# Nanobody design against a Leptospira TetR family regulator

The target was a TetR family transcriptional regulator from Leptospira.

Target sequence: MKTKKGEKDKLRVAILDSAIRYFKENGSGASGISGIMNHAGLTTGALYSHFSSKDELFGETICRELEKLEFQLSQTFKKEKKNALKVMIETYFEEERLVEVGDGCVYTALGSDMHRSQASYRARYEKYTEKVFQLFADCIQLQFPKESAEACYEKAMVLYSGMVGAMTMARTTKNLKVAHAILAAEKKHLIQSFVAKEK

Starting nanobody (VHH), numbered sequentially: QVQLQESGGGLVQAGGSLRLSCAASGRTISDKNMGWYRQAPGKERELVATIFTTGVTNYADSVRGRFTIARDNAKNTVYLQMNSLNPEDTAVYYCNAGGYRLRSGRFENYWGQGTQVTVSS

Predicted complex (target, then binder):
Amino acid sequence: MKTKKGEKDKLRVAILDSAIRYFKENGSGASGISGIMNHAGLTTGALYSHFSSKDELFGETICRELEKLEFQLSQTFKKEKKNALKVMIETYFEEERLVEVGDGCVYTALGSDMHRSQASYRARYEKYTEKVFQLFADCIQLQFPKESAEACYEKAMVLYSGMVGAMTMARTTKNLKVAHAILAAEKKHLIQSFVAKEK
Amino acid sequence: QVQLQESGGGLVQAGGSLRLSCAASGRTISDKNMGWYRQAPGKERELVATIFTTGVTNYADSVRGRFTIARDNAKNTVYLQMNSLNPEDTAVYYCNAGGYRLRSGRFENYWGQGTQVTVSS
């Protein structure tokens, strides 16, 4: 059933989906409300009908992006099962994720900005991050069922931090040859270290 | 916080079937990975089956094809259907709920008291 509330909810979502790209490209500190809304093709007045501040917009934008990430990872795990971990690593290191910053990893682009959010938003980010690590841990445990759940979780934290770290380092330069070398080295290491070998 | 109570154990003849239940109280288990473990006398506790929050399942090789893990979130309960039982399945079976809590930096691990399964030949 569609209502006028349904139309307002769609506009809110459209704002969030546009804002995440702008935030990733510019960071939250350099992003002005005018720039964000111009990027979305909307007025600043439209923003204030949905959000009380830039800080609220940022926090809600991040939470939506993290929710989408969790959902995408969950679907990959269901579909790929024992192959899911390899698929997740390969997807993370795809060329588009390096060169299209607005489509890339939220942690690499906005991790320091997330740290500066209000405590209530940081608590929500932590819950999503916990779920992201758990999904990677579940993928590891499916491949290595004799590993304890705790050991799998620790490995997931190491693995995911390694991916984010490599992407962060790769983005310190615009020299794509250097960036690709960093990512290739980490991708190779992570697959060798965490993905079960085929028989 | 989460309390697990196993039931359904007992004595059964080889080739028989048994269904274990694990009722959870205190908190819902819909957001937790659940598992069944077993420990035979003189042996280490070993994983039998896991059901992840996603619904994906995994089984030890020794029980694959014979045992089925399932969850019923409405009843806050996890089941282990055990078919084609053999004497080597004799053990105490434990229900487990686990998850890492980033806020505390600790892995939370909850165990039931166990239920005895004895398979006679």

All structures and binding effects described here were computed rather than measured.

## 1. Y100L + F107L

Two aromatic residues in the binder's CDR3 became leucine: Tyr100, which lay against target Tyr153 and Met157, and Phe107, which touched target Ala149 and Glu150. Computed binding went down sharply, so the starting design remained the template, the best design so far. Leu107 reached target Glu150 and Tyr153, but Leu100 only grazed target Gln134, and binder Leu102 lost target Thr129 and Phe133. The smaller side chains probably seated the loop less well.

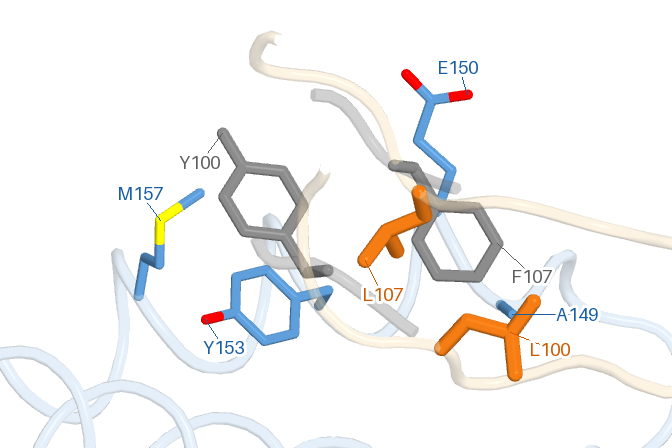
Y100L + F107L near target Ala149, Glu150, Tyr153 and Met157, with old side chains gray, new ones orange and target residues blue. In every panel, a dashed line is a polar contact in that particular model; the description keeps to bonds found in a majority of the models.

## 2. N33K + F52L

Binder Asn33, in CDR1, hydrogen-bonded to target Asp138, while Phe52, in CDR2, rested on target Phe77, Asp138 and Gln141. With lysine and leucine in their places, the nanobody was far less likely to bind, by the model, and the template was kept. The variant could not be placed reliably on the target, leaving no contacts to explain the loss.

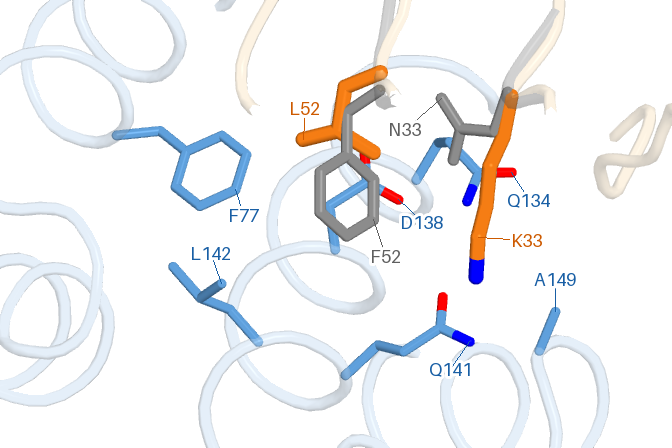
N33K + F52L laid onto the template's pose, near target Phe77, Asp138 and Gln141.

## 3. N33H + T54R

Histidine replaced binder Asn33, the partner of target Asp138, and arginine replaced CDR2's Thr54, which touched target Ser74, Phe77 and Lys78. Predicted binding was greatly reduced, and neither change was retained. No dependable pose emerged. Both new side chains were larger, so crowding was one possible cause.

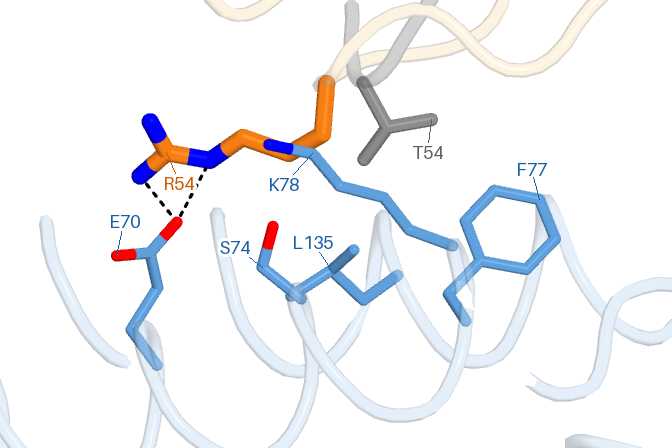
T54R among target Glu70, Ser74, Phe77, Lys78 and Leu135.

## 4. S104E + R106T

This round changed the binder's Ser104 to glutamate and Arg106 to threonine, at two CDR3 positions without lasting target contact. Computed binding went up, and the variant became the template. Neither new residue engaged the target steadily, and binder Tyr100 lost target Met157, so the contacts did not explain the gain. A less positive charge or a shift in the loop's preferred shape may have contributed.

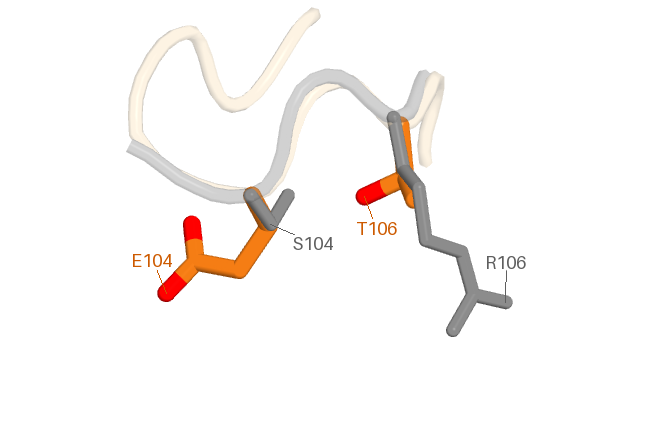
S104E + R106T, with no target residue near enough to be drawn.

## 5. N33T + T54V

Binder Asn33, bonded to target Asp138, became threonine, and binder Thr54, against target Ser74, Phe77 and Lys78, became valine. Predicted binding was essentially unchanged, and the template stayed as it was. Thr33 preserved the hydrogen bond, Val54 met the same neighbours, and binder Phe52 added target Leu142. These conservative changes seemed to do the old jobs: threonine offered a small polar group, and valine closely matched the shape it replaced.

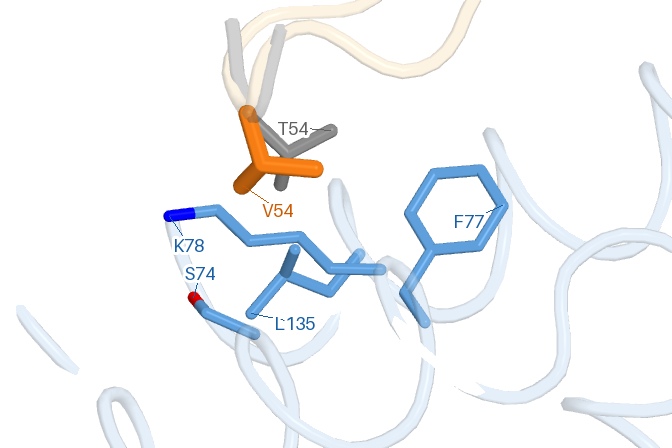
T54V beside target Ser74, Phe77, Lys78 and Leu135.

## 6. F52W + Y100A

The binder's Phe52, on target Phe77, Asp138 and Gln141, was enlarged to tryptophan, while its Tyr100, on target Tyr153, was trimmed to alanine. By the model, this variant was much less likely to bind, and it was set aside. Its position on the target was uncertain. An oversized ring at 52, a missing ring at 100, or both could have been responsible.

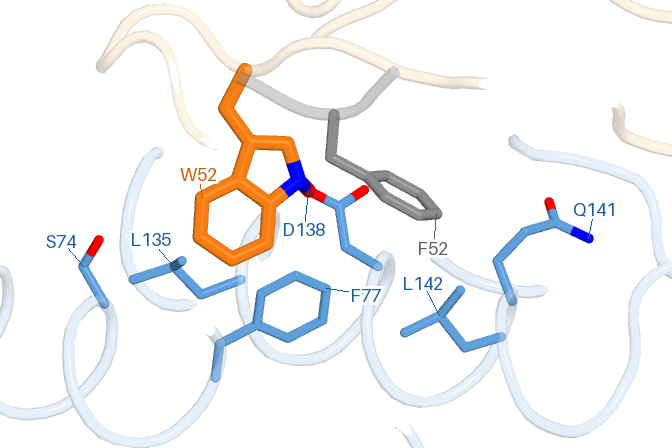
F52W near target Phe77, Asp138, Gln141 and Leu142.

## 7. F52L + F107Y

Leucine replaced binder Phe52, which met target Phe77, Asp138 and Gln141, and tyrosine replaced binder Phe107, next to target Ala149 and Glu150. Computed binding fell steeply, leaving the template in place. Again there was no trustworthy pose. Because round 2 shared F52L, loss of the flat ring was a plausible cause, although that change had not been tested alone.

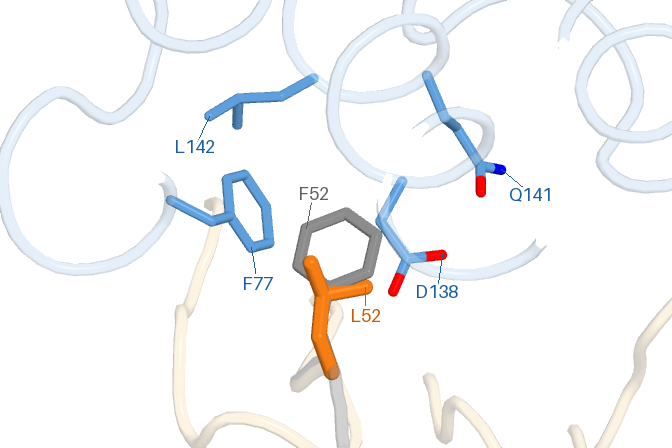
F52L superimposed on the template's pose, with target Phe77, Asp138, Gln141 and Leu142.

## 8. T53R + T54V

Adjacent threonines in the binder's CDR2 became arginine and valine. Thr53 had only brushed target Asp138, whereas Thr54 sat against target Ser74, Phe77 and Lys78. Predicted binding was improved, and both changes entered the template. Arg53 formed a salt bridge with target Glu70, and Val54 added target Leu135 to the existing contacts. Since T54V had been part of a neutral pair in round 5, the long, positive arginine reaching an acidic partner seemed the likelier contributor, though it was not isolated.

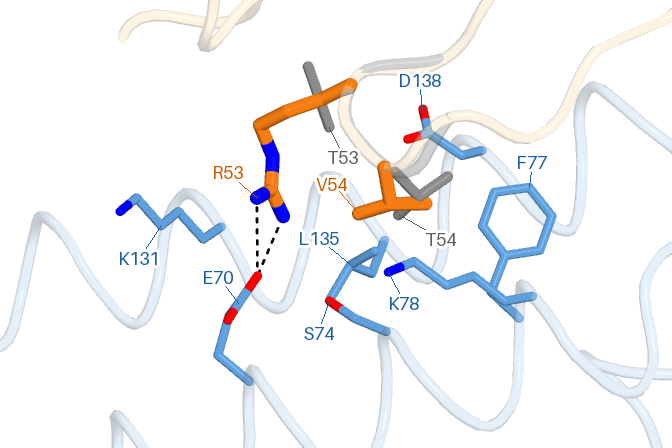
T53R + T54V with target Glu70, Ser74, Phe77, Lys78, Leu135 and Asp138.

## 9. F52V + R53S

Binder Phe52, by now touching target Leu142 as well as Phe77, Asp138 and Gln141, became valine, and binder Arg53, paired with target Glu70, became serine. The result was a large drop in computed binding, so the template stood. Val52 held only target Phe77 and Asp138, and Ser53 found no regular partner. Both side chains appeared too short to span the surface their predecessors had covered.

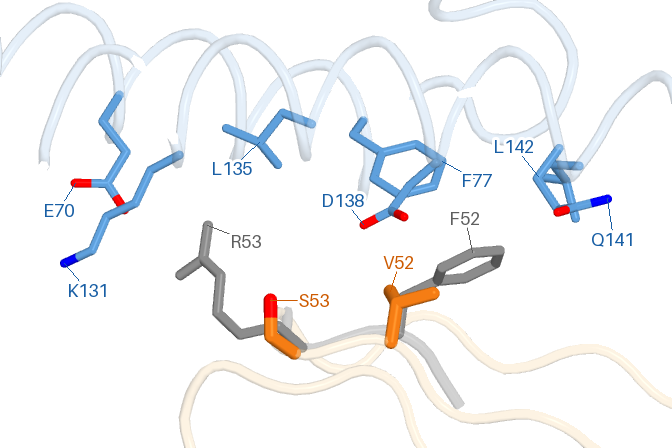
F52V + R53S near target Glu70, Phe77, Asp138, Gln141 and Leu142.

## 10. Y100S + R103K

In the binder's CDR3, serine replaced Tyr100, which leaned on target Tyr153, and lysine replaced Arg103, which in this template formed a salt bridge with target Glu126. Predicted binding was reduced, and the pair was dropped. Ser100 scarcely reached target Gln134, and Lys103 made no stable contact despite keeping the charge. Binder Arg101 and Phe107 picked up target Tyr153, but Val56 lost target Lys78, and Leu102 lost target Thr129 and its backbone hydrogen bond to Glu130. The new packing apparently did not make up for these losses.

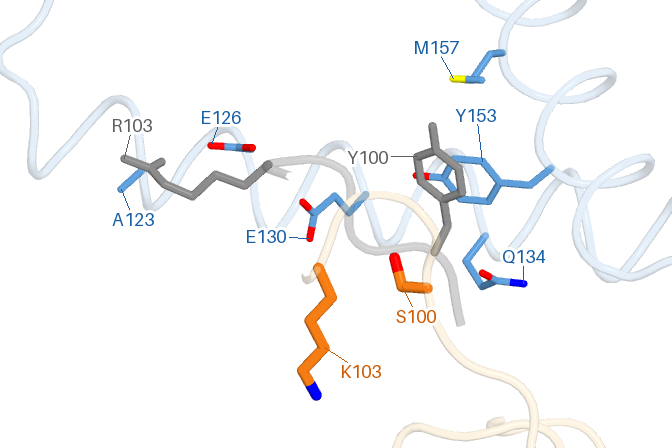
Y100S + R103K with target Glu126, Glu130, Gln134 and Tyr153.

## 11. F52L + V54A

Binder Phe52, on target Phe77, Asp138, Gln141 and Leu142, was changed to leucine, and binder Val54, on target Ser74, Phe77, Lys78 and Leu135, to alanine. The model rated binding far less likely, and the template was retained. No reliable complex was obtained, as with both earlier F52L variants. Shrinking two side chains around target Phe77 may have left that hydrophobic patch poorly covered.

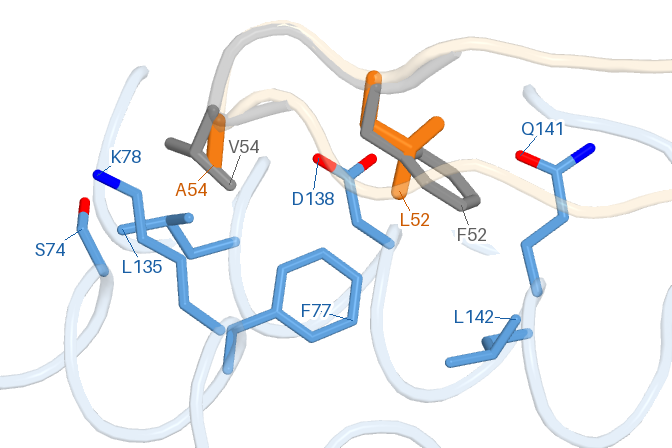
F52L + V54A overlaid on the template's pose, near target Ser74, Phe77, Leu135 and Leu142.

## 12. L102I + R103L

The binder's Leu102 nestled against target Thr129, Glu130 and Phe133, with a backbone hydrogen bond to Glu130, and its Arg103 paired with target Glu126. They became isoleucine and leucine, respectively. Computed binding went down markedly, and neither change was kept. Ile102 lost only target Thr129, while Leu103 touched target Glu126 without a salt bridge. Binder Tyr100 gained a backbone hydrogen bond to target Gln134, but the missing charge pair, the altered branching at 102, or both probably outweighed it.

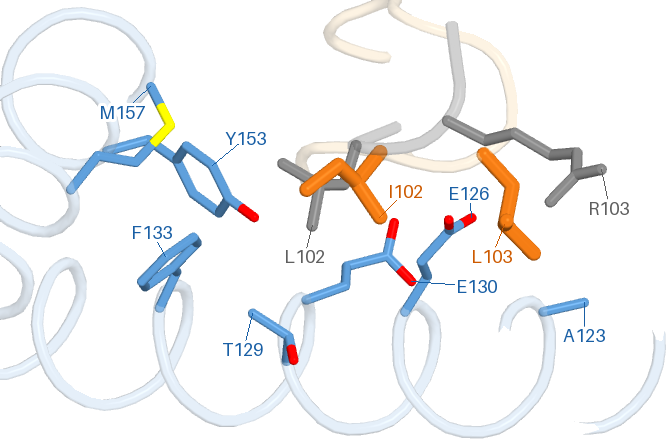
L102I + R103L beside target Glu126, Thr129, Glu130 and Phe133.

## 13. R53T + E104T

Threonine replaced both binder Arg53, the partner of target Glu70, and binder Glu104, which had no persistent contact. This variant was less likely to bind, by the model, and did not displace the template. Neither threonine held onto the target. Binder Arg103 also traded its salt bridge with target Glu126 for a backbone hydrogen bond, and binder Leu102 came against that same glutamate. The loss of salt bridges in both loops was a plausible explanation.

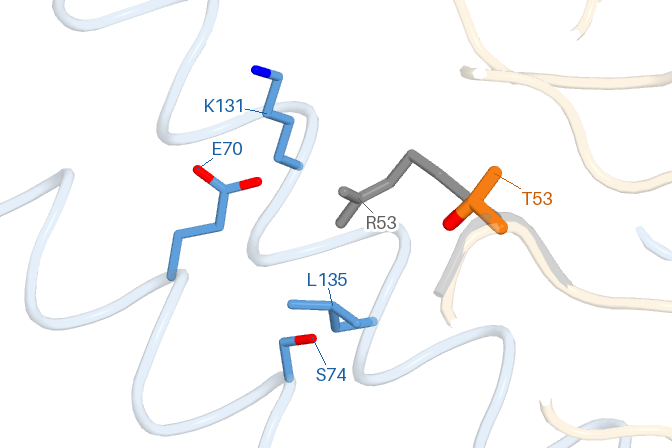
R53T near target Glu70, Ser74, Lys131 and Leu135.

## 14. G98S + F107L

In the binder's CDR3, Gly98, which lacked a steady target partner, became serine, and Phe107, on target Ala149 and Glu150, became leucine. Predicted binding improved, making this the new template. Ser98 likewise had no lasting contact, and Leu107 touched only target Ala149. Binder Tyr100 gained a backbone hydrogen bond to target Gln134 and Arg103 added packing against target Glu126, while Leu102 lost target Thr129. The benefit may therefore have come indirectly, through how the loop settled. The result also pointed to Y100L as the likelier problem in round 1.

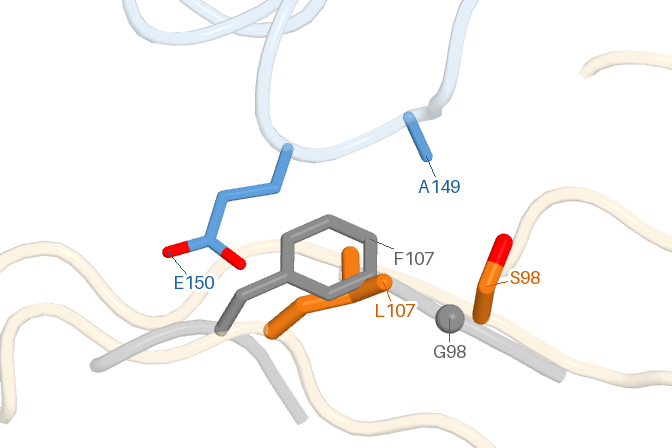
G98S + F107L with target Ala149 and Glu150.

## 15. N58F + Y100I

Binder Asn58, in CDR2 beside target Leu142, became phenylalanine. Binder Tyr100, with its ring on target Tyr153 and a backbone hydrogen bond to target Gln134, became isoleucine. Computed binding went down, and the template was unchanged. Phe58 added target Pro145, and Ile100 kept the old interactions while also pressing on target Glu130, Phe133 and Gln134. Binder Leu102 regained target Thr129, though Arg103 lost its packing against target Glu126. These mostly broader contacts did not account for the decline.

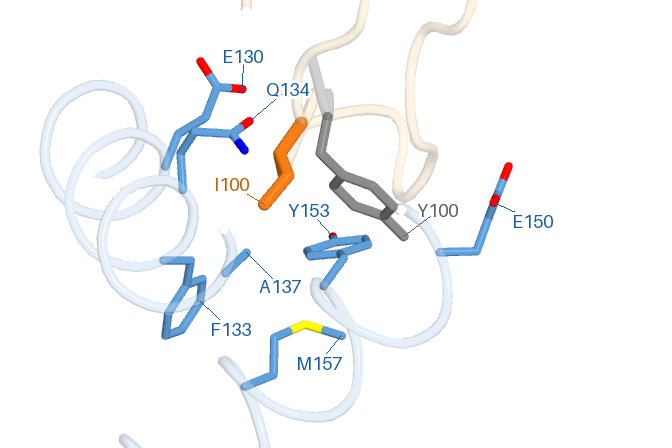
Y100I among target Glu130, Phe133, Gln134 and Tyr153.

## 16. G99S + Y100K

Serine replaced binder Gly99, which skimmed target Gln134, and lysine replaced binder Tyr100, which engaged target Gln134 and Tyr153. Predicted binding was strongly reduced, and the changes were discarded. Both positions kept their contacts, and binder Leu102 recovered target Thr129, so the interface offered no clear cause. Serine may have restricted the backbone, or a charged lysine may have been a poor substitute for a ring beside target Tyr153.

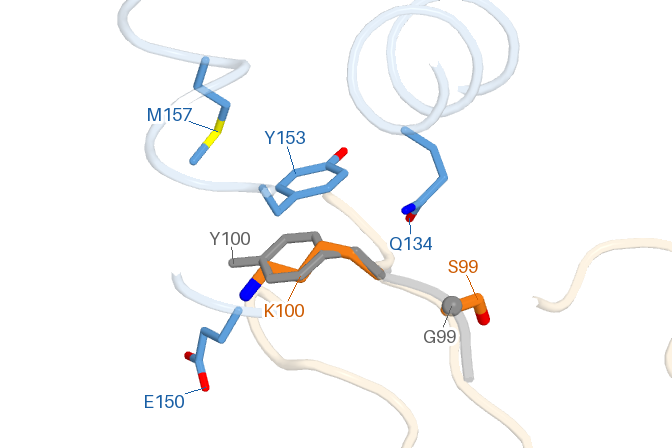
G99S + Y100K near target Gln134, Glu150, Tyr153 and Met157.

## Final design and what the predictions favored

The best design came from round 14 and carried T53R + T54V + G98S + S104E + R106T + F107L. By the model, it was far more likely to bind than the starting nanobody, and its interface was predicted with confidence.

Final sequence: QVQLQESGGGLVQAGGSLRLSCAASGRTISDKNMGWYRQAPGKERELVATIFRVGVTNYADSVRGRFTIARDNAKNTVYLQMNSLNPEDTAVYYCNASGYRLREGTLENYWGQGTQVTVSS

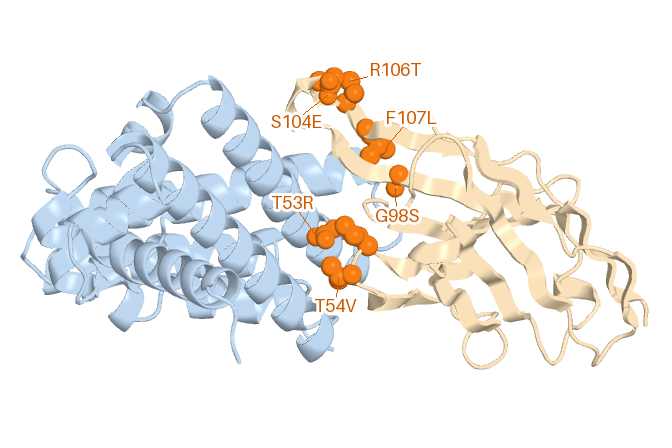
The whole final complex, with the target pale blue, the binder pale orange and side chains that differ from the start as orange spheres.

On this mostly helical site, the predictions favored hydrophobic packing supported by salt bridges. In the binder's CDR2, that meant phenylalanine at 52 across target Phe77, Asp138, Gln141 and Leu142, compact side chains such as valine at 54 and 56 against target Phe77 and Lys78, and arginine at 53 for target Glu70. A small polar residue at binder position 33, asparagine or threonine, suited target Asp138.

In CDR3, they favored tyrosine at 100 against target Tyr153, leucine at 102 against target Phe133, and arginine at 103 for target Glu126, along with backbone hydrogen bonds to target Glu130 and Gln134. Leucine sufficed at 107. Binder Ser98, Glu104 and Thr106 arrived in favorable pairs without steady contacts of their own.

The predictions argued against replacing binder Phe52 or Tyr100, removing Arg53 or Arg103, or putting bulky residues at 33 and 54. Every round combined two changes, so these preferences for individual positions remained inferences.